# Sixteen nanobody variants against a metallopeptidase family protein

A phenylalanine on a β-strand marks this site, offering a binder both an aromatic ring and a backbone to pair with. It belongs to the target, a metallopeptidase family protein from the bacterial candidate phyla.

Target sequence: MDHKDFETLIADAVNSLPQSIRDKIRNVAFLVDENTMGNLLGLYHGVPNTHKPLYHPFLPDTITIYRKTIEQEARSAGEQLEKVVKRVVWHEIGHHLGFGEKKIRELEKKWAKEERI

Starting nanobody (VHH): EVQLVESGGGVVQPGGSLRLSCAASGFNLRNSILYWYRQAAGIERELIAAITINGATRYVDSVKGRFTISRDNSENTMYLQMNSLRAEDTGLYYCARIFVPPGDGQPFGGIGSWGQGTLVTVSS

Predicted complex (target, then binder):
Amino acid sequence: MDHKDFETLIADAVNSLPQSIRDKIRNVAFLVDENTMGNLLGLYHGVPNTHKPLYHPFLPDTITIYRKTIEQEARSAGEQLEKVVKRVVWHEIGHHLGFGEKKIRELEKKWAKEERI
Amino acid sequence: EVQLVESGGGVVQPGGSLRLSCAASGFNLRNSILYWYRQAAGIERELIAAITINGATRYVDSVKGRFTISRDNSENTMYLQMNSLRAEDTGLYYCARIFVPPGDGQPFGGIGSWGQGTLVTVSS
Repeated sequence: MDHKDFETLIADAVNSLPQSIRDKIRNVAFLVDENTMGNLLGLYHGVPNTHKPLYHPFLPDTITIYRKTIEQEARSAGEQLEKVVKRVVWHEIGHHLGFGEKKIRELEKKWAKEERI
Repeated sequence: EVQLVESGGGVVQPGGSLRLSCAASGFNLRNSILYWYRQAAGIERELIAAITINGATRYVDSVKGRFTISRDNSENTMYLQMNSLRAEDTGLYYCARIFVPPGDGQPFGGIGSWGQGTLVTVSS
């Protein structure tokens, strides 16, 4: 179970989204953090563009994925790790796309219906 | 196992110098964009320096001219040379690497990891 790289779980979560959503994800990096920040599972940081090109490899938006907190959540809830990772990744992608919490929950449900096998 | 480990932090007087290292294991840094971030108490991590695969560098204004990011692909290590240190440079310093997979199948900027952090304290 733990032989799978945590980065691979993140990649699988992104790749399970419908193509139309994946095409909208741009200039964001997913970074695994071994430290904790309270009870956070993930955190999106968007950097306002100051009229620079939107695609800039030096200054991506970041989504931090807190490994230890996610592992604890999976244990507490009795869920598979990859399911918790997917839920967190999809949620933070919703923030990258500019949606609020209510809309993100609706989109996650829609995305799950259109998930690639 | 893929890991980034920072080292070289410590206590130094204002005006002093430190060199931080970020050693990678389990993967080759050669194909990664590399970053240094720092985090002062009560503040979010902030980008301070970046270096591309081809060696181009970029710095935030507050460290430009004092800090130098570099990479040594043969040692699988990135460095941050910090000169003329000031009290406001105190904080945890994190390296990050971002791997950008080749091809059109990856519409996002990349996947990577944070290092563990190394503490720098600038005090008299």

Every structure and binding outcome here was predicted by computer rather than measured. Numbering runs sequentially along each chain and follows no antibody scheme.

That phenylalanine is target F30. In the starting model, the binder's third variable loop, CDR3, paired with the target strand from V28 to V32 and reached the helix carrying E7, A11 and V14. CDR1 and CDR2 met a target loop around F58.

## 1. R97K/S113T

In CDR3, R97 formed a salt bridge with target E7, while S113 only grazed target E7, L31 and V32. The R97K/S113T variant was predicted to be a worse binder than the starting design. It could not be placed reliably on the target. Lysine keeps the charge but may have lacked arginine's reach, although threonine could equally be responsible.

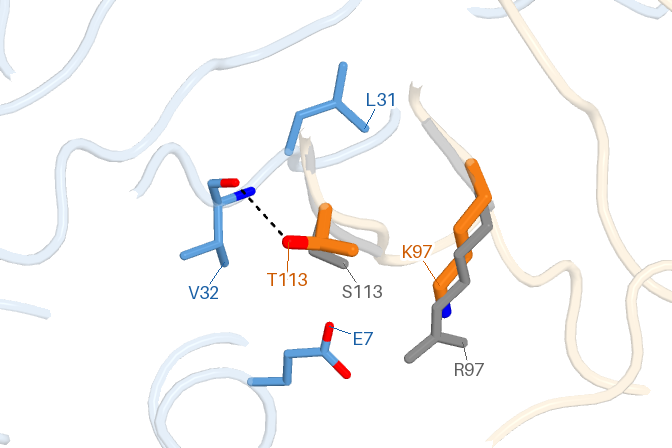
R97K and S113T near target E7, L31 and V32, with old side chains in gray, new ones in orange and target residues in blue. In every panel, a dashed line is a polar contact in that particular model; the discussion ignores those that don't recur across predictions.

## 2. A50I/T57V

In CDR2, A50 rested against target F58, and T57 brushed the same ring. The A50I/T57V complex was predicted to hold together less tightly than the starting one. Its geometry was uncertain, so crowding by the larger isoleucine is only a guess.

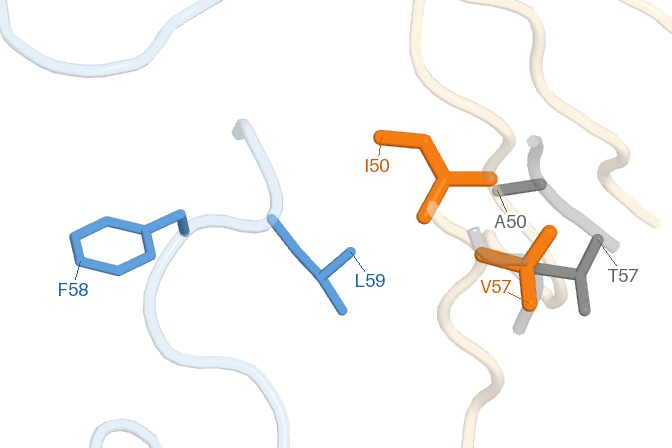
A50I and T57V beside target F58 and L59.

## 3. F108V

CDR3's F108 lay against target V14 and F30, bridging helix and strand. Honestly, F108V looked like a step backward in the prediction. No dependable structure emerged, but valine was probably too small to cover this hydrophobic patch.

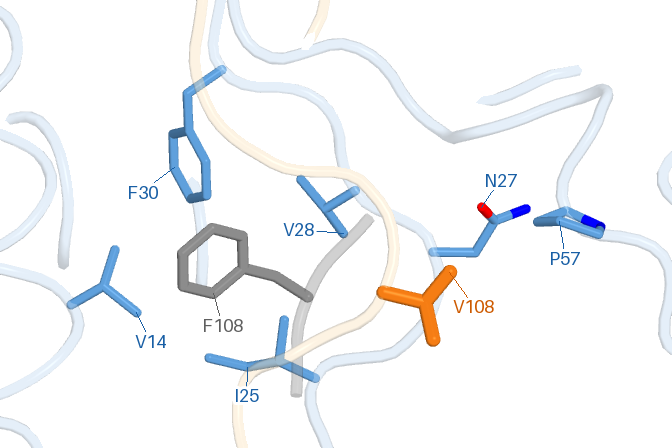
F108V among target V14, I25, V28 and F30.

## 4. T52L/R58H/G110A

CDR2's T52 and R58 both touched target F58, while CDR3's G110 made backbone hydrogen bonds with target V28 and F30. With T52L/R58H/G110A applied, contact with the target was expected to weaken. Without a trustworthy pose, the three effects could not be untangled. The starting design remained the best so far.

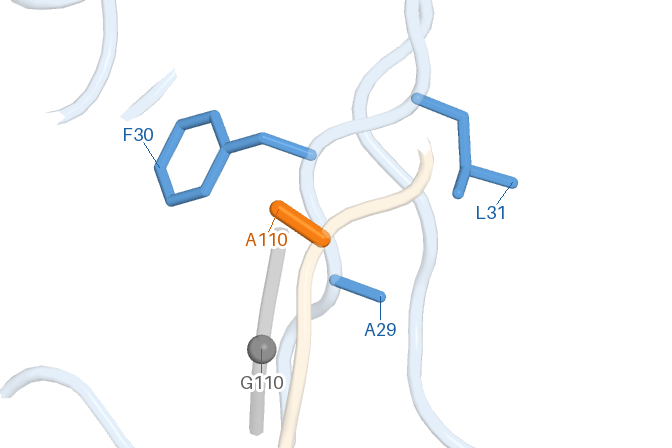
G110A laid onto the earlier design's pose, near target A29, F30 and L31.

## 5. R58Y

This time binder R58, which leaned on target F58, changed alone. The computed verdict on R58Y was an improved binder. Tyrosine touched target H56, F58 and L59, although binder A50 lost its contact with target F58. A broad ring likely suited this largely nonpolar loop better than a flexible, charged chain. R58Y was carried forward.

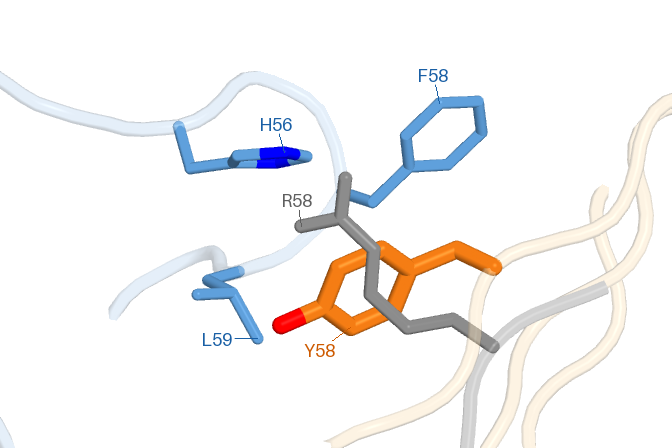
R58Y against target H56, F58 and L59.

## 6. F99Y/G109Y/I111F

Within CDR3, F99 had no lasting target contact, G109 bonded to the backbone of target V28, and I111 touched target E7, I10, A11 and F30. F99Y/G109Y/I111F made predicted binding stronger, and all three mutations were kept.

The new hydroxyl of Y99 hydrogen-bonded to target E7. Y109 settled against target V14, I25, V28 and F30, and F111 against target I10, A11 and F30. Binder F108 traded its hydrophobic contacts for a backbone bond to target N27. Either the added aromatic surface or the new hydrogen bonds may have helped.

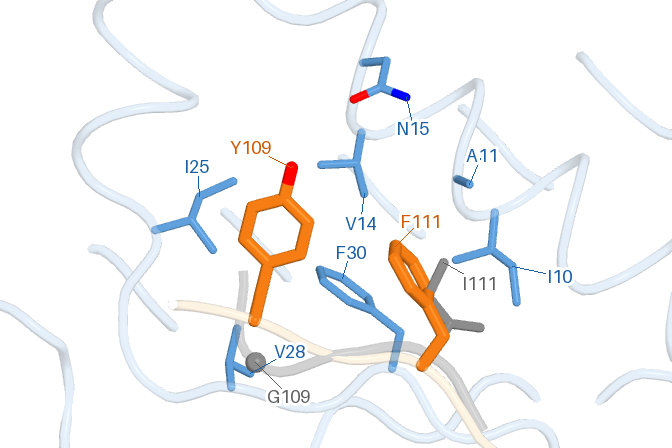
I111F and G109Y with target I10, A11, V14, I25, V28 and F30.

## 7. G112L

CDR3's G112 paired its backbone with target F30 and V32. The G112L variant was predicted to be a far worse binder than the best design so far.

Leucine reached target A29, but the bond to V32 disappeared and the binder shifted, losing its salt bridges to target D33 and E7. Close strand pairing here probably leaves little room for a side chain.

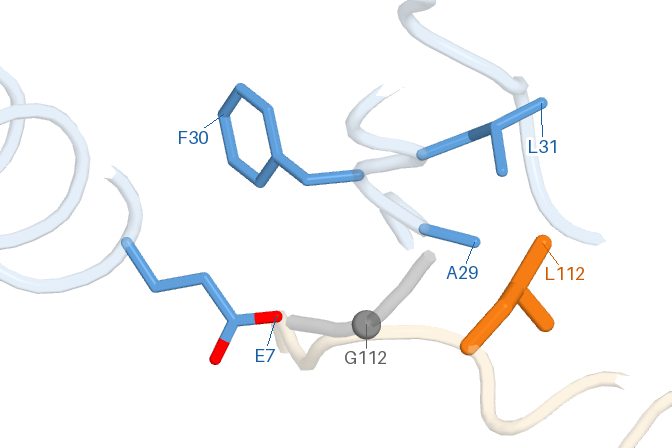
G112L near target E7, A29, F30 and L31.

## 8. F111V/G112H

Binder F111 covered target I10, A11 and F30, next to the strand-pairing G112. The F111V/G112H complex was modelled as binding far less tightly than the best design so far. Its pose was unreliable. Histidine may have obstructed the pairing, and valine may have added to the loss by covering less surface.

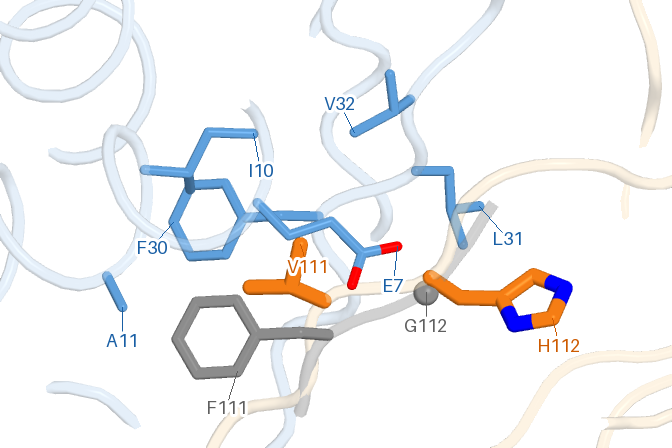
F111V and G112H beside target I10, A11, F30 and V32.

## 9. Y35M/Q106R

CDR1's Y35 sat against target P60, while CDR3's Q106 had no regular partner on the target. In the prediction, Y35M/Q106R looked like an improvement, and it became the best design so far.

Neither new side chain held a target contact, so direct interactions do not explain the gain. Elsewhere, binder F108 picked up target A11 and V14 and released N27, binder A50 replaced L47 against target L59, and the salt bridge to target E7 was lost.

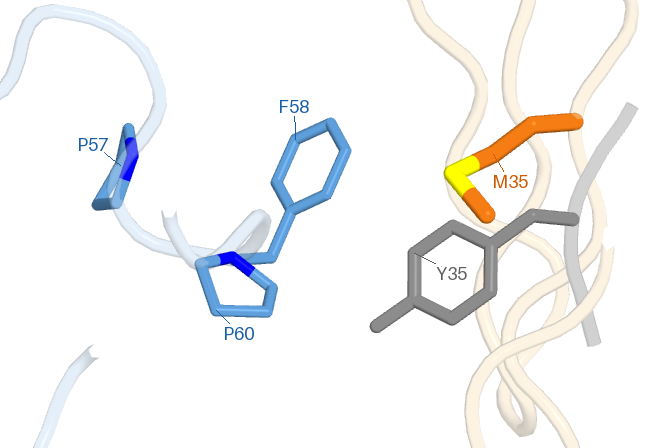
Y35M near target P57, F58 and P60.

## 10. F108L

Binder F108 now nestled against target A11, V14 and F30. With F108L in place, the hold on the target was expected to weaken.

Leucine made only a backbone bond to target N27. Binder Y109 took over target V14 and F30 but gave up contacts with R26 and N27. As with valine, a smaller aliphatic side chain seemed a poor substitute for the ring.

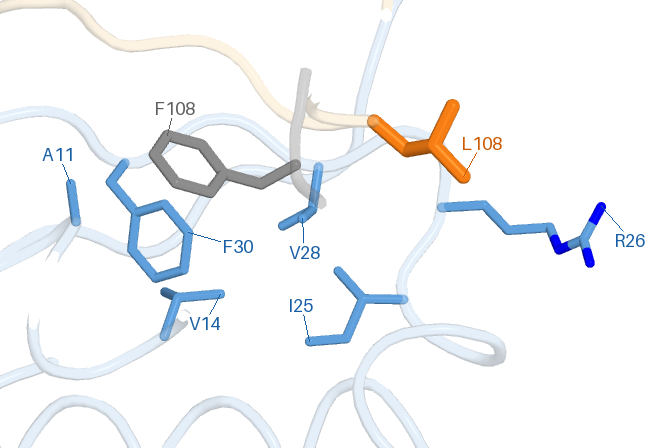
F108L among target A11, V14, I25 and F30.

## 11. P107G

CDR3's P107 touched target V14 and R22 and bonded to the backbone of target R26. For P107G, the predicted verdict was an impaired binder.

Glycine kept none of these contacts, and neighbouring F108 lost all three of its packing partners. Proline's ring may both supply contact surface and hold the loop in shape.

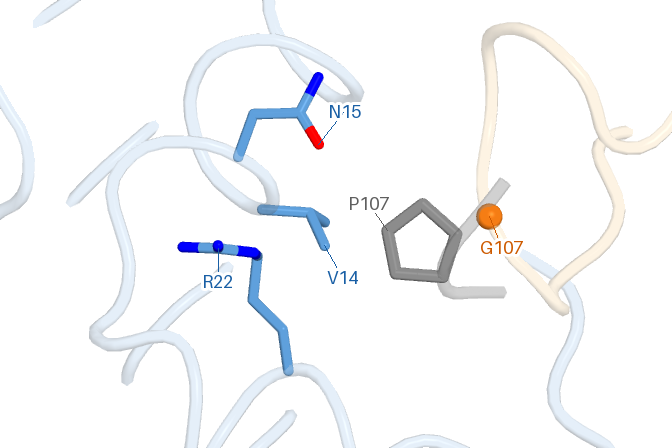
P107G beside target V14, N15 and R22.

## 12. I98L/G110K/F111I

In CDR3, I98 touched target A29, L31 and P60, G110 paired with target F30, and F111 met target E7, I10 and F30. I98L/G110K/F111I made computed binding weaker.

L98 lost target P60, but K110 paired with both target V28 and F30, and I111 added target A11. The pose shifted, restoring the salt bridge to target E7 while shedding contacts with L59 and R22. These mixed changes offer no clear explanation.

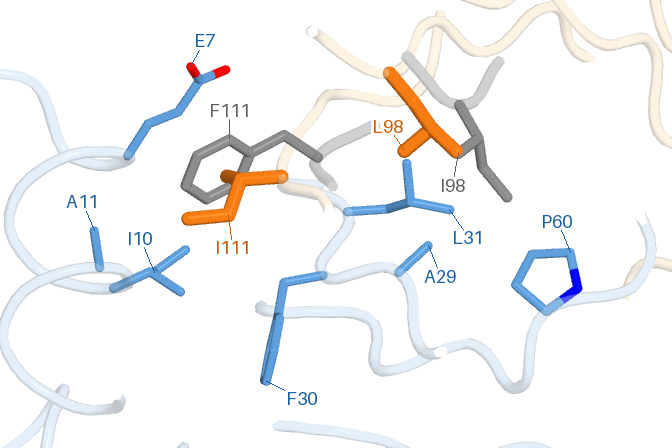
F111I and I98L with target I10, A11, A29, F30, L31 and P60.

## 13. Y99K/G112W

Binder Y99 hydrogen-bonded to target E7, and G112 to the backbones of target F30 and V32. Against this target, Y99K/G112W was predicted to be a much poorer binder than the best design so far.

Despite its charge, K99 formed no stable contact with target E7. W112 touched target A29, L31 and P60 and bonded to T62, yet lost the backbone bond to V32. The binder shifted and lost its salt bridge to target D33. The resemblance to G112L suggests that disturbed pairing outweighed the new contacts.

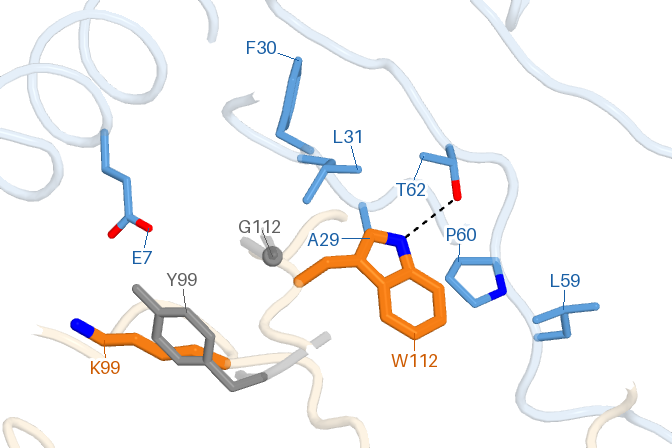
G112W and Y99K near target E7, A29, L31, P60 and T62.

## 14. F108V/S113P

Binder F108 covered target A11, V14 and F30, while S113 skimmed target H3, L31 and V32. The F108V/S113P complex was predicted to be far less tightly bound than the best design so far.

No credible arrangement was found. F108V had already hurt an earlier design, and proline may also have distorted the backbone between binder G112 and W114, which both paired with target V32.

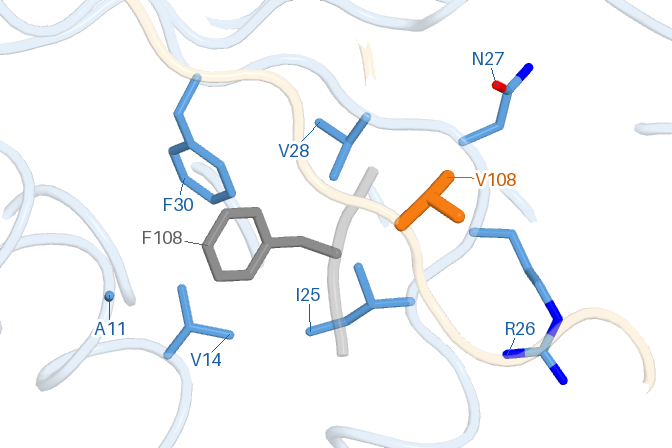
F108V with target A11, V14, V28 and F30.

## 15. A56D/Y109T

CDR2's A56 made no persistent target contact. CDR3's Y109 by now lay against target N27, V28, A29 and P60, with backbone bonds to R26 and V28. Frankly, the modelled A56D/Y109T mutant looked like a setback.

D56 found no partner either. T109 hydrogen-bonded to target N27 and V28 and still touched P60, but lost R26 and A29. Its polar bonds perhaps could not replace tyrosine's wider coverage, though aspartate may have contributed.

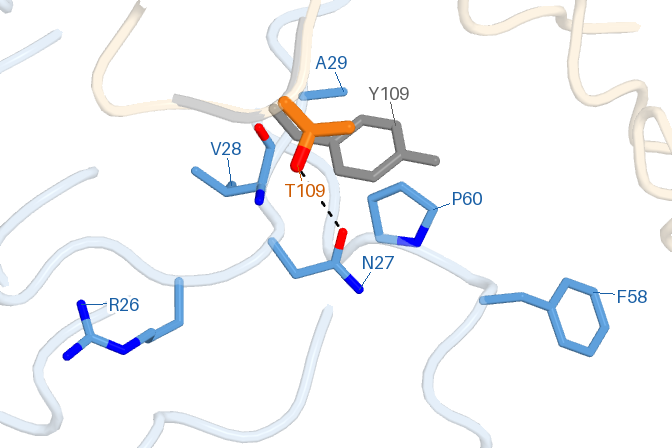
Y109T beside target R26, N27, V28, A29 and P60.

## 16. P107I/F108I/Y109F

Together, binder P107, F108 and Y109 spanned the target from A11, V14 and R22 to the R26–F30 stretch and P60. When P107I/F108I/Y109F was applied, binding was expected to weaken sharply.

I107 lost steady contact, I108 merely brushed target N27, and F109 scarcely reached target V28. All three are hydrophobic, so the segment's shape probably mattered more than greasiness alone.

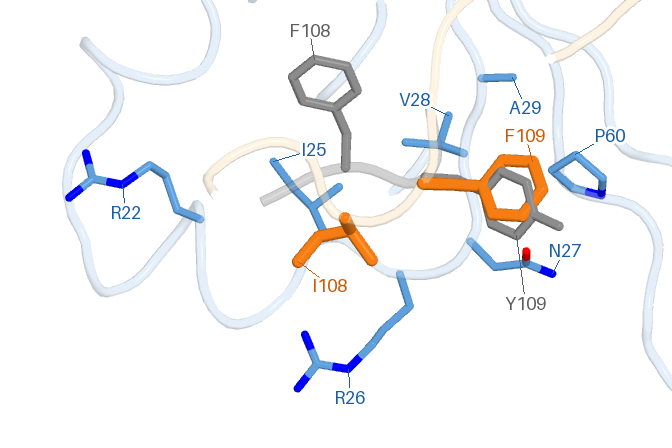
Y109F and F108I near target R22, N27, V28, A29 and P60.

## The best design overall

Variant 9 finished on top, carrying Y35M/R58Y/F99Y/Q106R/G109Y/I111F. It was predicted to bind far better than the start, with moderate confidence in its modelled interface.

Final sequence: EVQLVESGGGVVQPGGSLRLSCAASGFNLRNSILMWYRQAAGIERELIAAITINGATYYVDSVKGRFTISRDNSENTMYLQMNSLRAEDTGLYYCARIYVPPGDGRPFYGFGSWGQGTLVTVSS

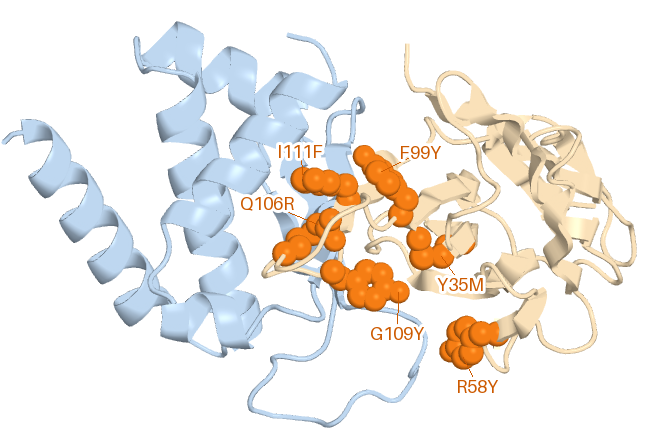
The whole final complex, with the target in pale blue, the binder in pale orange and side chains that differ from the start as orange spheres.

## What this target wants from a binder

The predictions favored backbone pairing along target R26–V32, supplied by binder P107, Y109, G110, G112 and W114. Glycine looked especially important at 112, since every variant replacing it fared far worse.

Around that pairing, they favored rings: proline at 107, phenylalanine at 108 against target A11, V14 and F30, and tyrosine at 58 against target H56, F58 and L59. Single mutations support each choice. Binder Y99, Y109 and F111 were favored as a group, as were M35 and R106. Binder I98 added hydrophobic contact with the strand, and R45 a salt bridge to target D33.

The predictions argue against bulk at binder position 112, smaller aliphatic residues at 108 and glycine at 107. Less certainly, they also discourage proline at 113 and threonine at 109.